Interviewer: The target is a UTRA domain-containing protein from Streptomycetaceae, possibly just one domain of it: MHRGVGSRSERDDMHARAADQREAAGLAVAVGSPILALVHRWSDDDGLIEYTESCLPARFTIGYEYTP

The starting binder is a nanobody: DVQLVESGGGLVQAGGSLRLSCAASGFTFSSYYMYWGRQAPGKGREWVSGIKQPFLQLAYASSVKGRFTISRDNAKNTLYLQMNNLKPEDTALYYCVKAENWEFYRSRGNFEYDYWGQGTQVTVSS

Modelled complex:
Amino acid sequence: MHRGVGSRSERDDMHARAADQREAAGLAVAVGSPILALVHRWSDDDGLIEYTESCLPARFTIGYEYTP
Amino acid sequence: DVQLVESGGGLVQAGGSLRLSCAASGFTFSSYYMYWGRQAPGKGREWVSGIKQPFLQLAYASSVKGRFTISRDNAKNTLYLQMNNLKPEDTALYYCVKAENWEFYRSRGNFEYDYWGQGTQVTVSS
């Protein structure tokens, strides 16, 4: 588990959108197929450390589980 | 016997471009998270950029985001790093790295356990 790192913060932005030509080729789906685009940003007090973009085809689910 | 052979480094003026290649063999290339690391003189190793499949996941250190582009060609067992708008602080020995373990949300490898190539030198002059 690597989501929480001390004084650092993480942000996920999720977008449902159509796959472009490059994404469709990389995912082996038709151009225009629905995807879940996830942008993950990992930051500390000095700013952004790491930027990640993931394109998930429609059959995938991202789940979050919380406890009080 | 895993082999990772980097090439494409060299001397370039600031603002210039280079394209690094990494020829991989000895493992099922398409199944592995691959990344580039670098080490500047007198500094520790730094993760630069990684690429995972099947989710078409691309990751970049903030210092290179927007200037570097990682890609792979699974048919040729080759990892690439296109480096544009190079800066003197990009001067380093650049390594192709095969991750031994990875998670969806963790773009960095484990430098101790991952398999590193011998590196290709990039020198950016001002």

Where do they meet?

Designer: The binder's CDR2 and adjoining framework run along the target strand from Ile49 to Cys55, pairing backbone to backbone. CDR2 also reaches a target helix, while CDR3 covers the neighboring sheet surface. Numbering is sequential along each chain, not an antibody scheme. The structures are computed rather than measured, as is every verdict on whether a mutation strengthens, weakens or maintains binding.

Interviewer: What does F55S do in the first round?

Designer: The binder's Phe55 rests against the target's Leu56 and Phe60, and its backbone hydrogen-bonds to Cys55. The mutation is predicted to be deleterious. No reliable pose emerges, probably because serine is too small and polar to cover that hydrophobic patch.

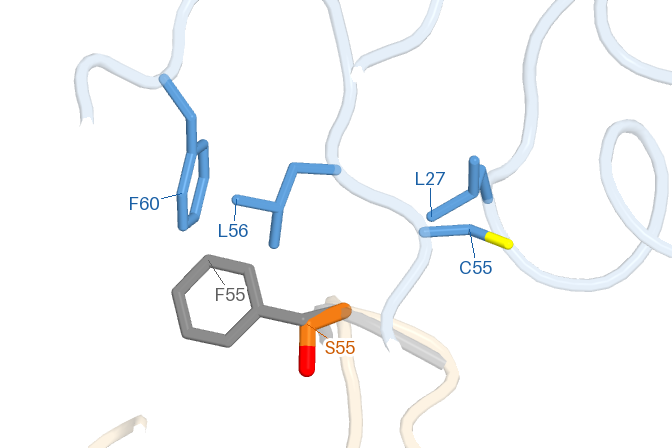
F55S with the old side chain in gray, the new one in orange, and target Leu27, Cys55, Leu56 and Phe60 in blue. In every panel, a dashed line is a polar contact in that particular model; the description keeps to bonds found in a majority of the models.

Interviewer: And L56N, F104I and S107N together?

Designer: The binder's Leu56 lies on the target helix at Glu23, Gly26 and Leu27. Its Phe104 covers target Leu38, Ser54 and Leu56, and its Ser107 hydrogen-bonds to target Glu50 and Thr52. Predicted affinity falls, and the placement becomes uncertain. Lost hydrophobic contact is plausible, but no single mutation can be blamed.

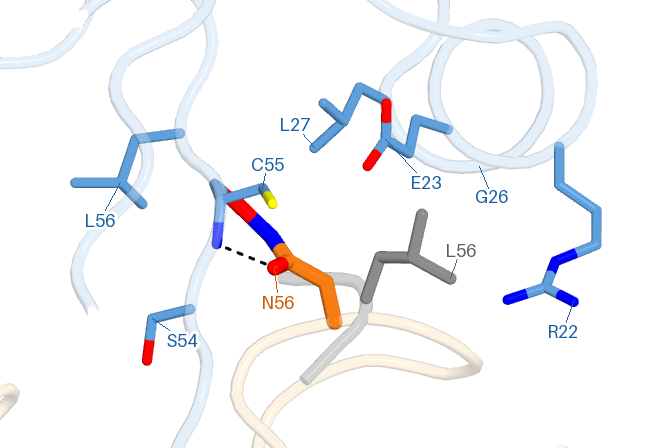
L56N with target Glu23, Gly26 and Leu27.

Interviewer: What about E103G?

Designer: Glu103, in CDR3, has no lasting contact with the target. The mutation is predicted to be neutral. Glycine makes no steady contact either, though the binder's Phe104 now reaches target Ile62. The glutamate seems dispensable, and the starting design remains the running best.

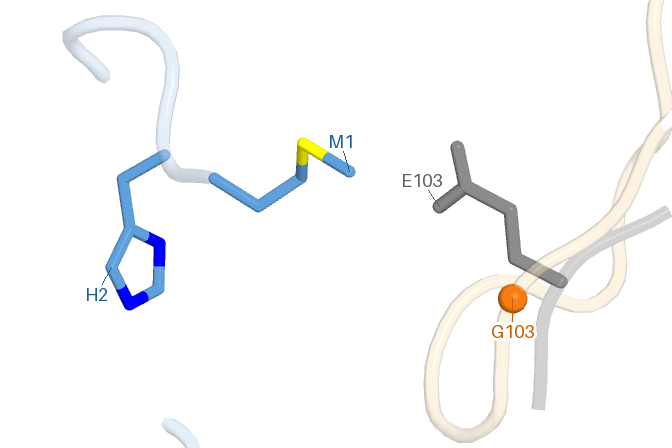
E103G with target Met1 and His2.

Interviewer: How does L58P fare?

Designer: The binder's Leu58 pairs through its backbone with target Glu53. The variant is expected to be a much weaker binder, and it has no dependable pose. Proline lacks a backbone NH and fits strands poorly, so it likely disrupts the pairing.

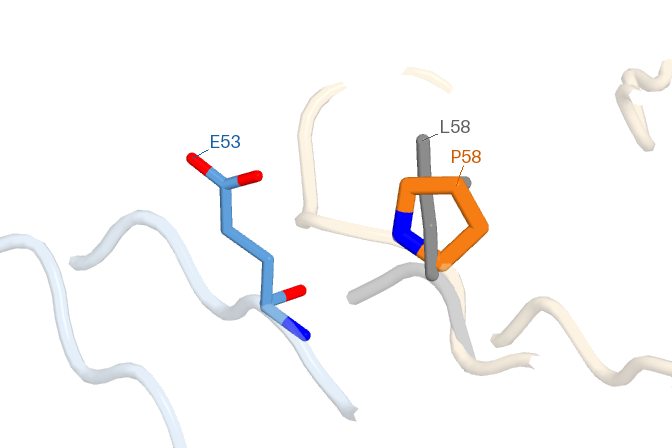
L58P, overlaid on the earlier pose, with target Glu53.

Interviewer: What happens with F104Q?

Designer: This removes the ring lying on the target's Leu38, Ser54 and Leu56. The design is less likely to bind, by the model, and its position is unresolved. A polar amide is presumably a poor partner for two leucines.

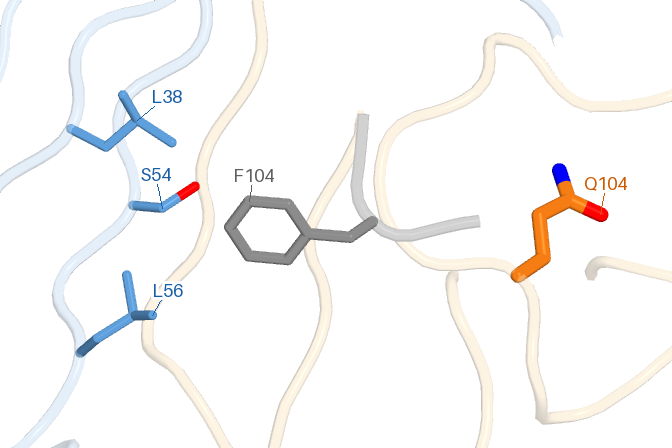
F104Q, overlaid on the earlier pose, with target Leu38, Ser54 and Leu56.

Interviewer: And F104M?

Designer: Methionine replaces the same ring on the same patch. It too is disfavored by the calculation, with no trustworthy pose. Hydrophobicity alone appears insufficient, and the ring's broad, rigid shape may matter.

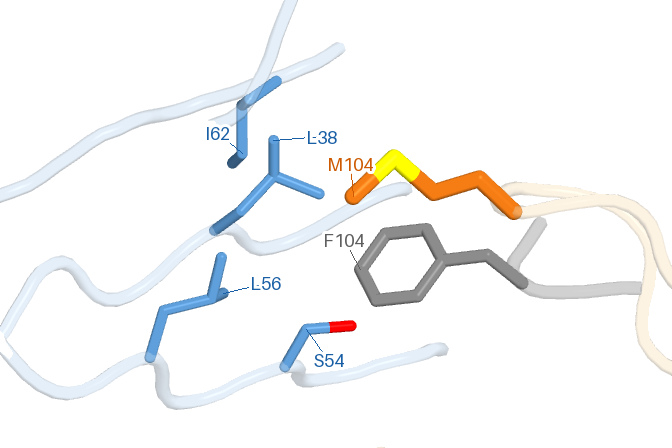
F104M with target Leu38, Ser54, Leu56 and Ile62.

Interviewer: What about P54M in CDR2?

Designer: The binder's Pro54 only grazes target Leu27. Predicted affinity rises, and this becomes the running best. Methionine makes no steady target contact, but new hydrogen bonds join binder Gln53 to the backbone of target Gly26, and binder Tyr105 to target Asp12. Removing proline may let the loop settle differently.

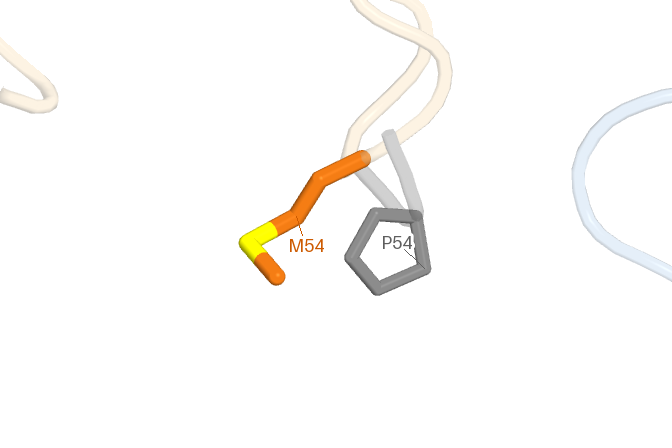
P54M, with no target residue close enough to draw.

Interviewer: On that background, what does Y105S do?

Designer: The binder's Tyr105 hydrogen-bonds to target Asp12 and Tyr64 and leans on Asp12 and His40. The mutation is predicted to be strongly deleterious, leaving no credible pose. Serine keeps a hydroxyl but probably lacks the bulk and reach to occupy this spot.

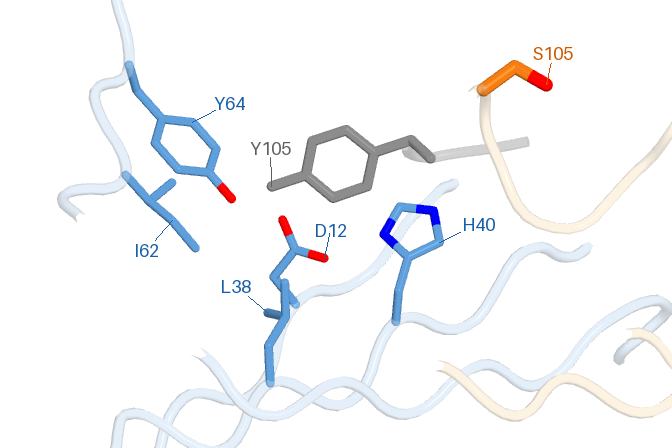
Y105S, overlaid on the earlier pose, with target Asp12, His40 and Tyr64.

Interviewer: And the combination L56F, L58V and F104M?

Designer: In the binder, Leu56 meets the target helix, Leu58 pairs with target Glu53, and Phe104 covers target Leu38 and Ser54. Predicted affinity falls sharply, and the model cannot place the variant with confidence. F104M is already unfavorable alone, but the leucine mutations' share is unknown.

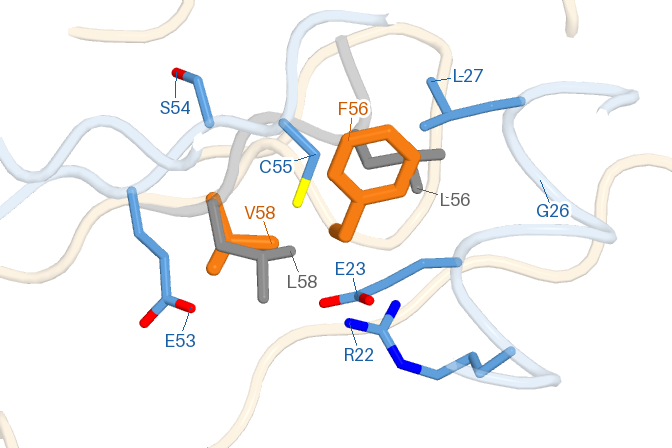
L56F and L58V, overlaid on the earlier pose, with target Glu23, Gly26, Leu27 and Glu53.

Interviewer: What about S31D in CDR1?

Designer: Ser31 makes no persistent target contact. The variant is expected to be a stronger binder, so Asp31 joins Met54 in the running best. Aspartate also stays off the target. Binder Leu58 gains packing on target Glu53, while binder Gln57 loses its packing on target Ser54. These shifts do not clearly explain the gain.

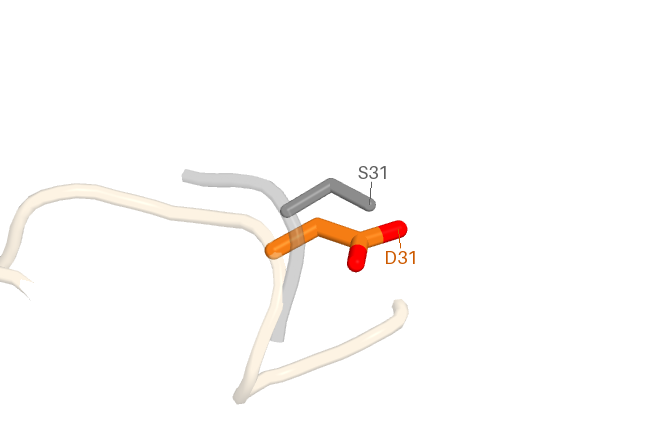
S31D, with no target residue near enough to show.

Interviewer: How does L58F compare?

Designer: The binder's Leu58 now both pairs with target Glu53 and nestles against it. Phenylalanine is strongly disfavored by the calculation. The backbone bond survives, but that packing goes. The bond to target Cys55 shifts from binder Phe55 to binder Leu56, and those two lose contact with target Pro57 and Gly26, respectively. The larger ring may push CDR2 out of position.

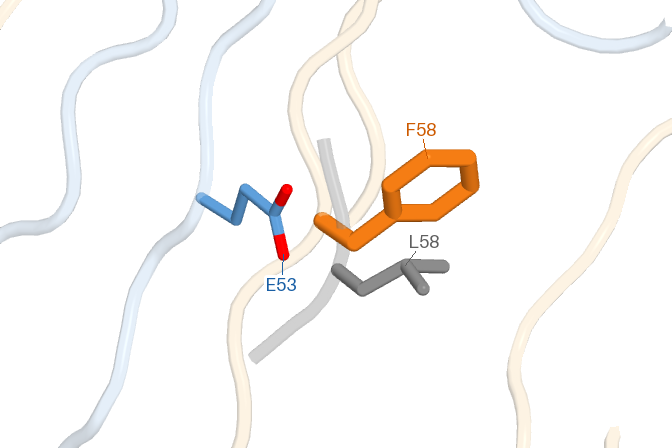
L58F with target Glu53.

Interviewer: And S107P?

Designer: The binder's Ser107 hydrogen-bonds to target Glu50. Predicted affinity holds about steady, and the running best is unchanged. Proline only brushes Glu50, so the hydrogen bond seems to be worth little, or loop stiffening offsets its loss.

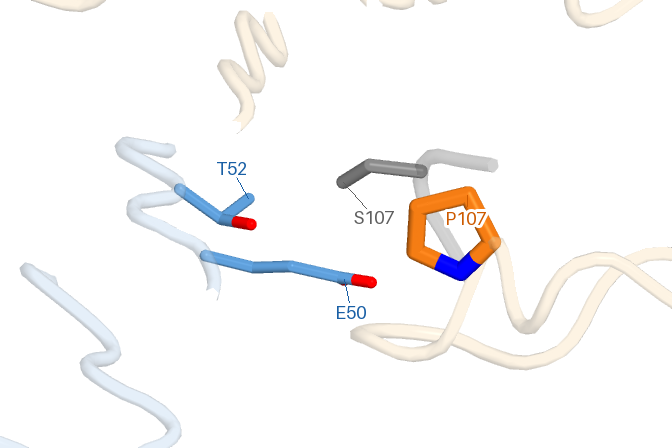
S107P with target Glu50 and Thr52.

Interviewer: What if Y105H, S107P and F111S come together?

Designer: The binder's Tyr105 bonds to target Asp12 and lies against Leu38 and His40. Its Ser107 bonds to target Glu50, and its Phe111 has no stable target contact. The trio is predicted to be beneficial, and all three enter the running best.

Binder His105 makes a backbone hydrogen bond to target Trp42, binder Pro107 rests on target Thr52, and binder Ser111 stays clear. The binder's Arg106 gains packing on target Trp42 and a salt bridge to Glu50, against which binder Arg108 now packs too. CDR3 apparently rearranges around that acid, though this round cannot apportion the credit.

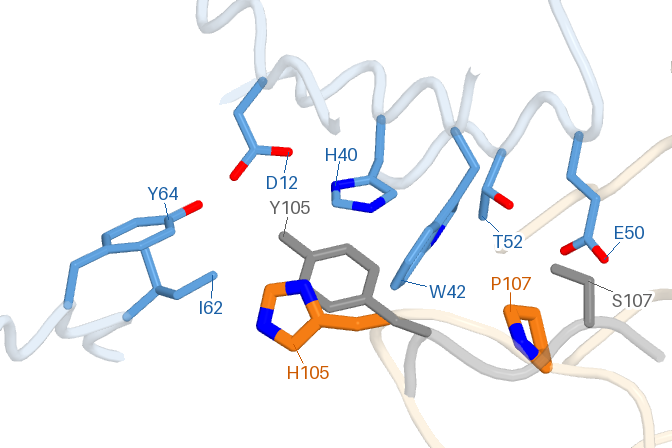
Y105H and S107P with target Asp12, His40, Trp42, Glu50 and Thr52.

Interviewer: What do Q53R, F55V and L56W do?

Designer: The binder's Gln53 bonds to the backbone of target Gly26. Its Phe55 pairs with target Cys55 and covers Leu56, Pro57 and Phe60, and its Leu56 lies on the target helix. The variant is far less likely to bind, by the model, and finds no reliable pose. Valine may underfill one patch while tryptophan crowds the other, but the effects cannot be separated.

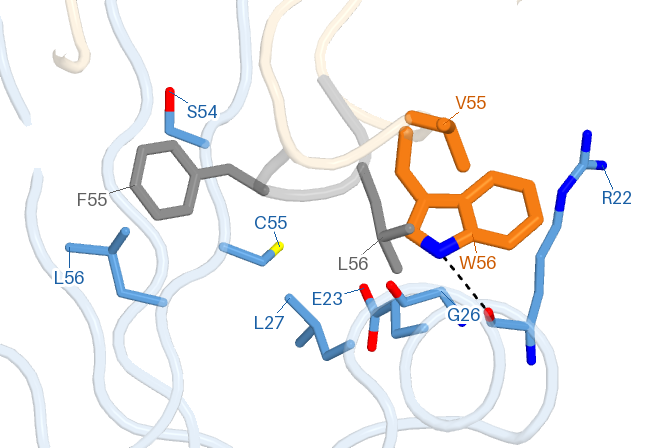
L56W and F55V with target Glu23, Gly26, Leu27, Cys55 and Leu56.

Interviewer: And Q57K, L58Y and P107T?

Designer: The binder's Gln57 touches target Thr52 and hydrogen-bonds to Ser54. Its Leu58 pairs with and packs against target Glu53, and its Pro107 sits on target Thr52. Predicted affinity falls steeply.

Binder Tyr58 adds hydrogen bonds to target Arg22, Glu23 and Glu53. However, binder Lys57 packs on target Thr52 and Ser54 without the hydrogen bond, binder Thr107 makes no steady contact, and binder Phe104 leaves target Leu38 and Ser54. The new polar contacts apparently cannot repay those losses.

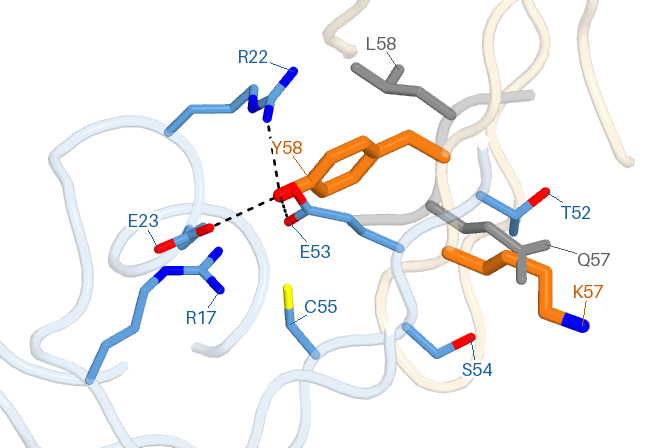
L58Y and Q57K with target Arg22, Glu23, Thr52, Glu53 and Ser54.

Interviewer: What about E103P?

Designer: The binder's Glu103 still has no regular partner on the target. The mutation is predicted to be strongly deleterious. Proline gains no contact, while binder Leu58, Phe104 and Arg106 lose, respectively, packing on target Glu53, packing on Ser54 and the salt bridge to Glu50. Since glycine is tolerated in the starting design, the likely problem is proline's constraint on the backbone.

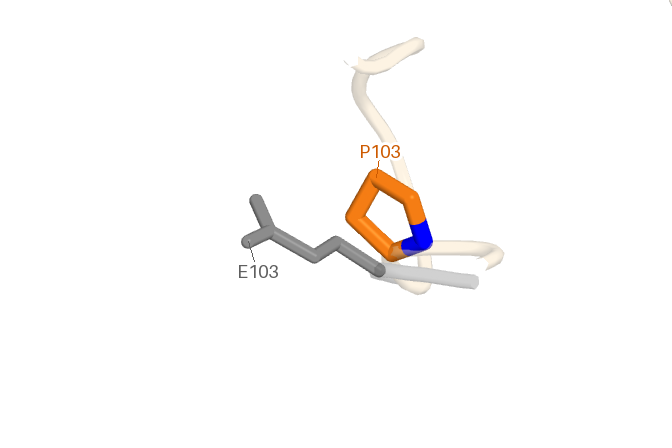
E103P, with no target residue within drawing range.

Interviewer: And going back to serine with P107S?

Designer: The binder's Pro107 rests on target Thr52. The reversion is expected to be a much weaker binder. Serine only skims target Glu50 and Thr52, binder Arg106 loses its salt bridge, and binder Arg108 stops packing on Glu50. Proline is neutral when introduced alone but matters alongside His105 and Ser111, perhaps by holding the arginines in place.

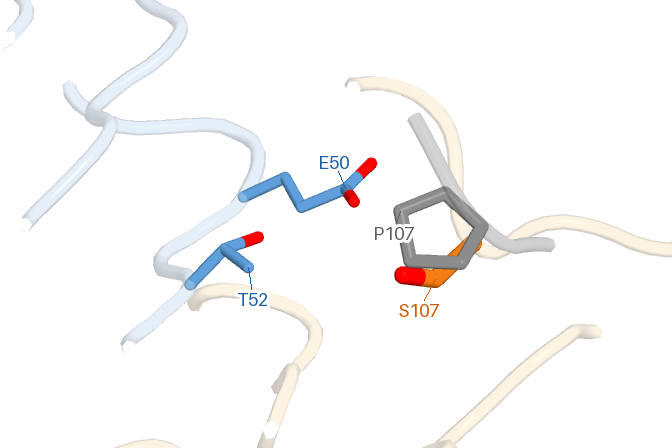
P107S with target Glu50 and Thr52.

Interviewer: How about L56R, L58H and R108Q?

Designer: The binder's two leucines contact the target's helix and Glu53, and its Arg108 packs against target Glu50 and forms a salt bridge with it. The set is heavily disfavored by the calculation, with no convincing pose. Giving up two nonpolar side chains and a charge pair could explain that, though none is isolated.

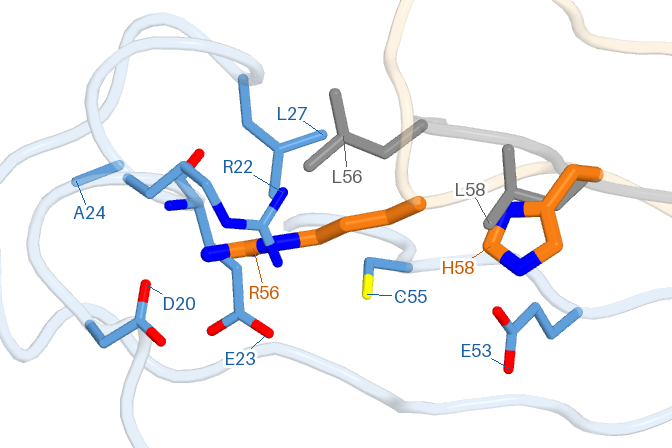
L56R and L58H, overlaid on the earlier pose, with target Glu23, Leu27 and Glu53.

Interviewer: And F104I, R106M and R108K?

Designer: The binder's Phe104 covers target Leu38, Ser54 and Leu56. Both arginines form salt bridges with target Glu50, and Arg106 also lies on target Trp42, near the like-charged Arg8. Predicted affinity falls a long way.

Binder Ile104 has no steady contact, Met106 hardly reaches target Glu50, and Lys108 lies on target Trp42 with no salt bridge. Binder Pro107 also leaves target Thr52. Losing the ring and both charge pairs probably loosens CDR3.

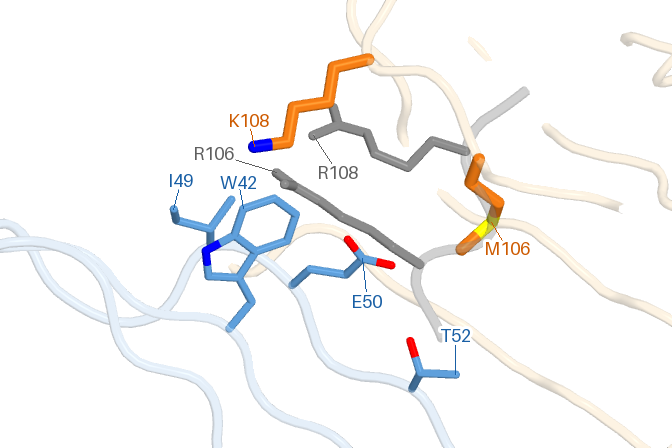
R108K and R106M, with the old binder overlaid on the new pose, beside target Trp42, Glu50 and Thr52.

Interviewer: Which design is best overall?

Designer: The one carrying S31D, P54M, Y105H, S107P and F111S. It is expected to be a much stronger binder than the start, although its predicted interface is only moderately confident.

Its sequence is: DVQLVESGGGLVQAGGSLRLSCAASGFTFSDYYMYWGRQAPGKGREWVSGIKQMFLQLAYASSVKGRFTISRDNAKNTLYLQMNNLKPEDTALYYCVKAENWEFHRPRGNSEYDYWGQGTQVTVSS

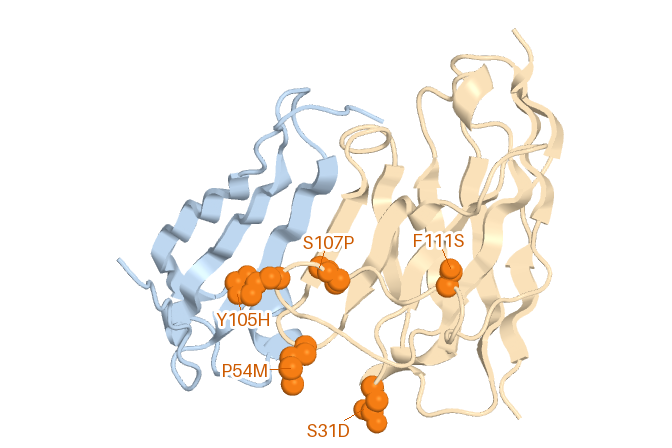
The final complex, with the target pale blue, the binder pale orange, and side chains that differ from the start as orange spheres.

Interviewer: So what does this target want from a binder?

Designer: The predictions favor backbone pairing along the target's Ile49 to Cys55 strand, through binder positions 55, 58, 60 and 62. They favor phenylalanine at binder positions 55 and 104 to cover the hydrophobic patches, and leucine at 58. Leucine at 56 against the helix and arginines at 106 and 108 around target Glu50 also look valuable, although they are only changed in combinations. Pro107 appears to support those arginines alongside His105 and Ser111, while Met54 and Asp31 seem to help indirectly.

The predictions argue against serine at 55 or 105, glutamine or methionine at 104, a bulky ring at 58, and proline at 58 or 103.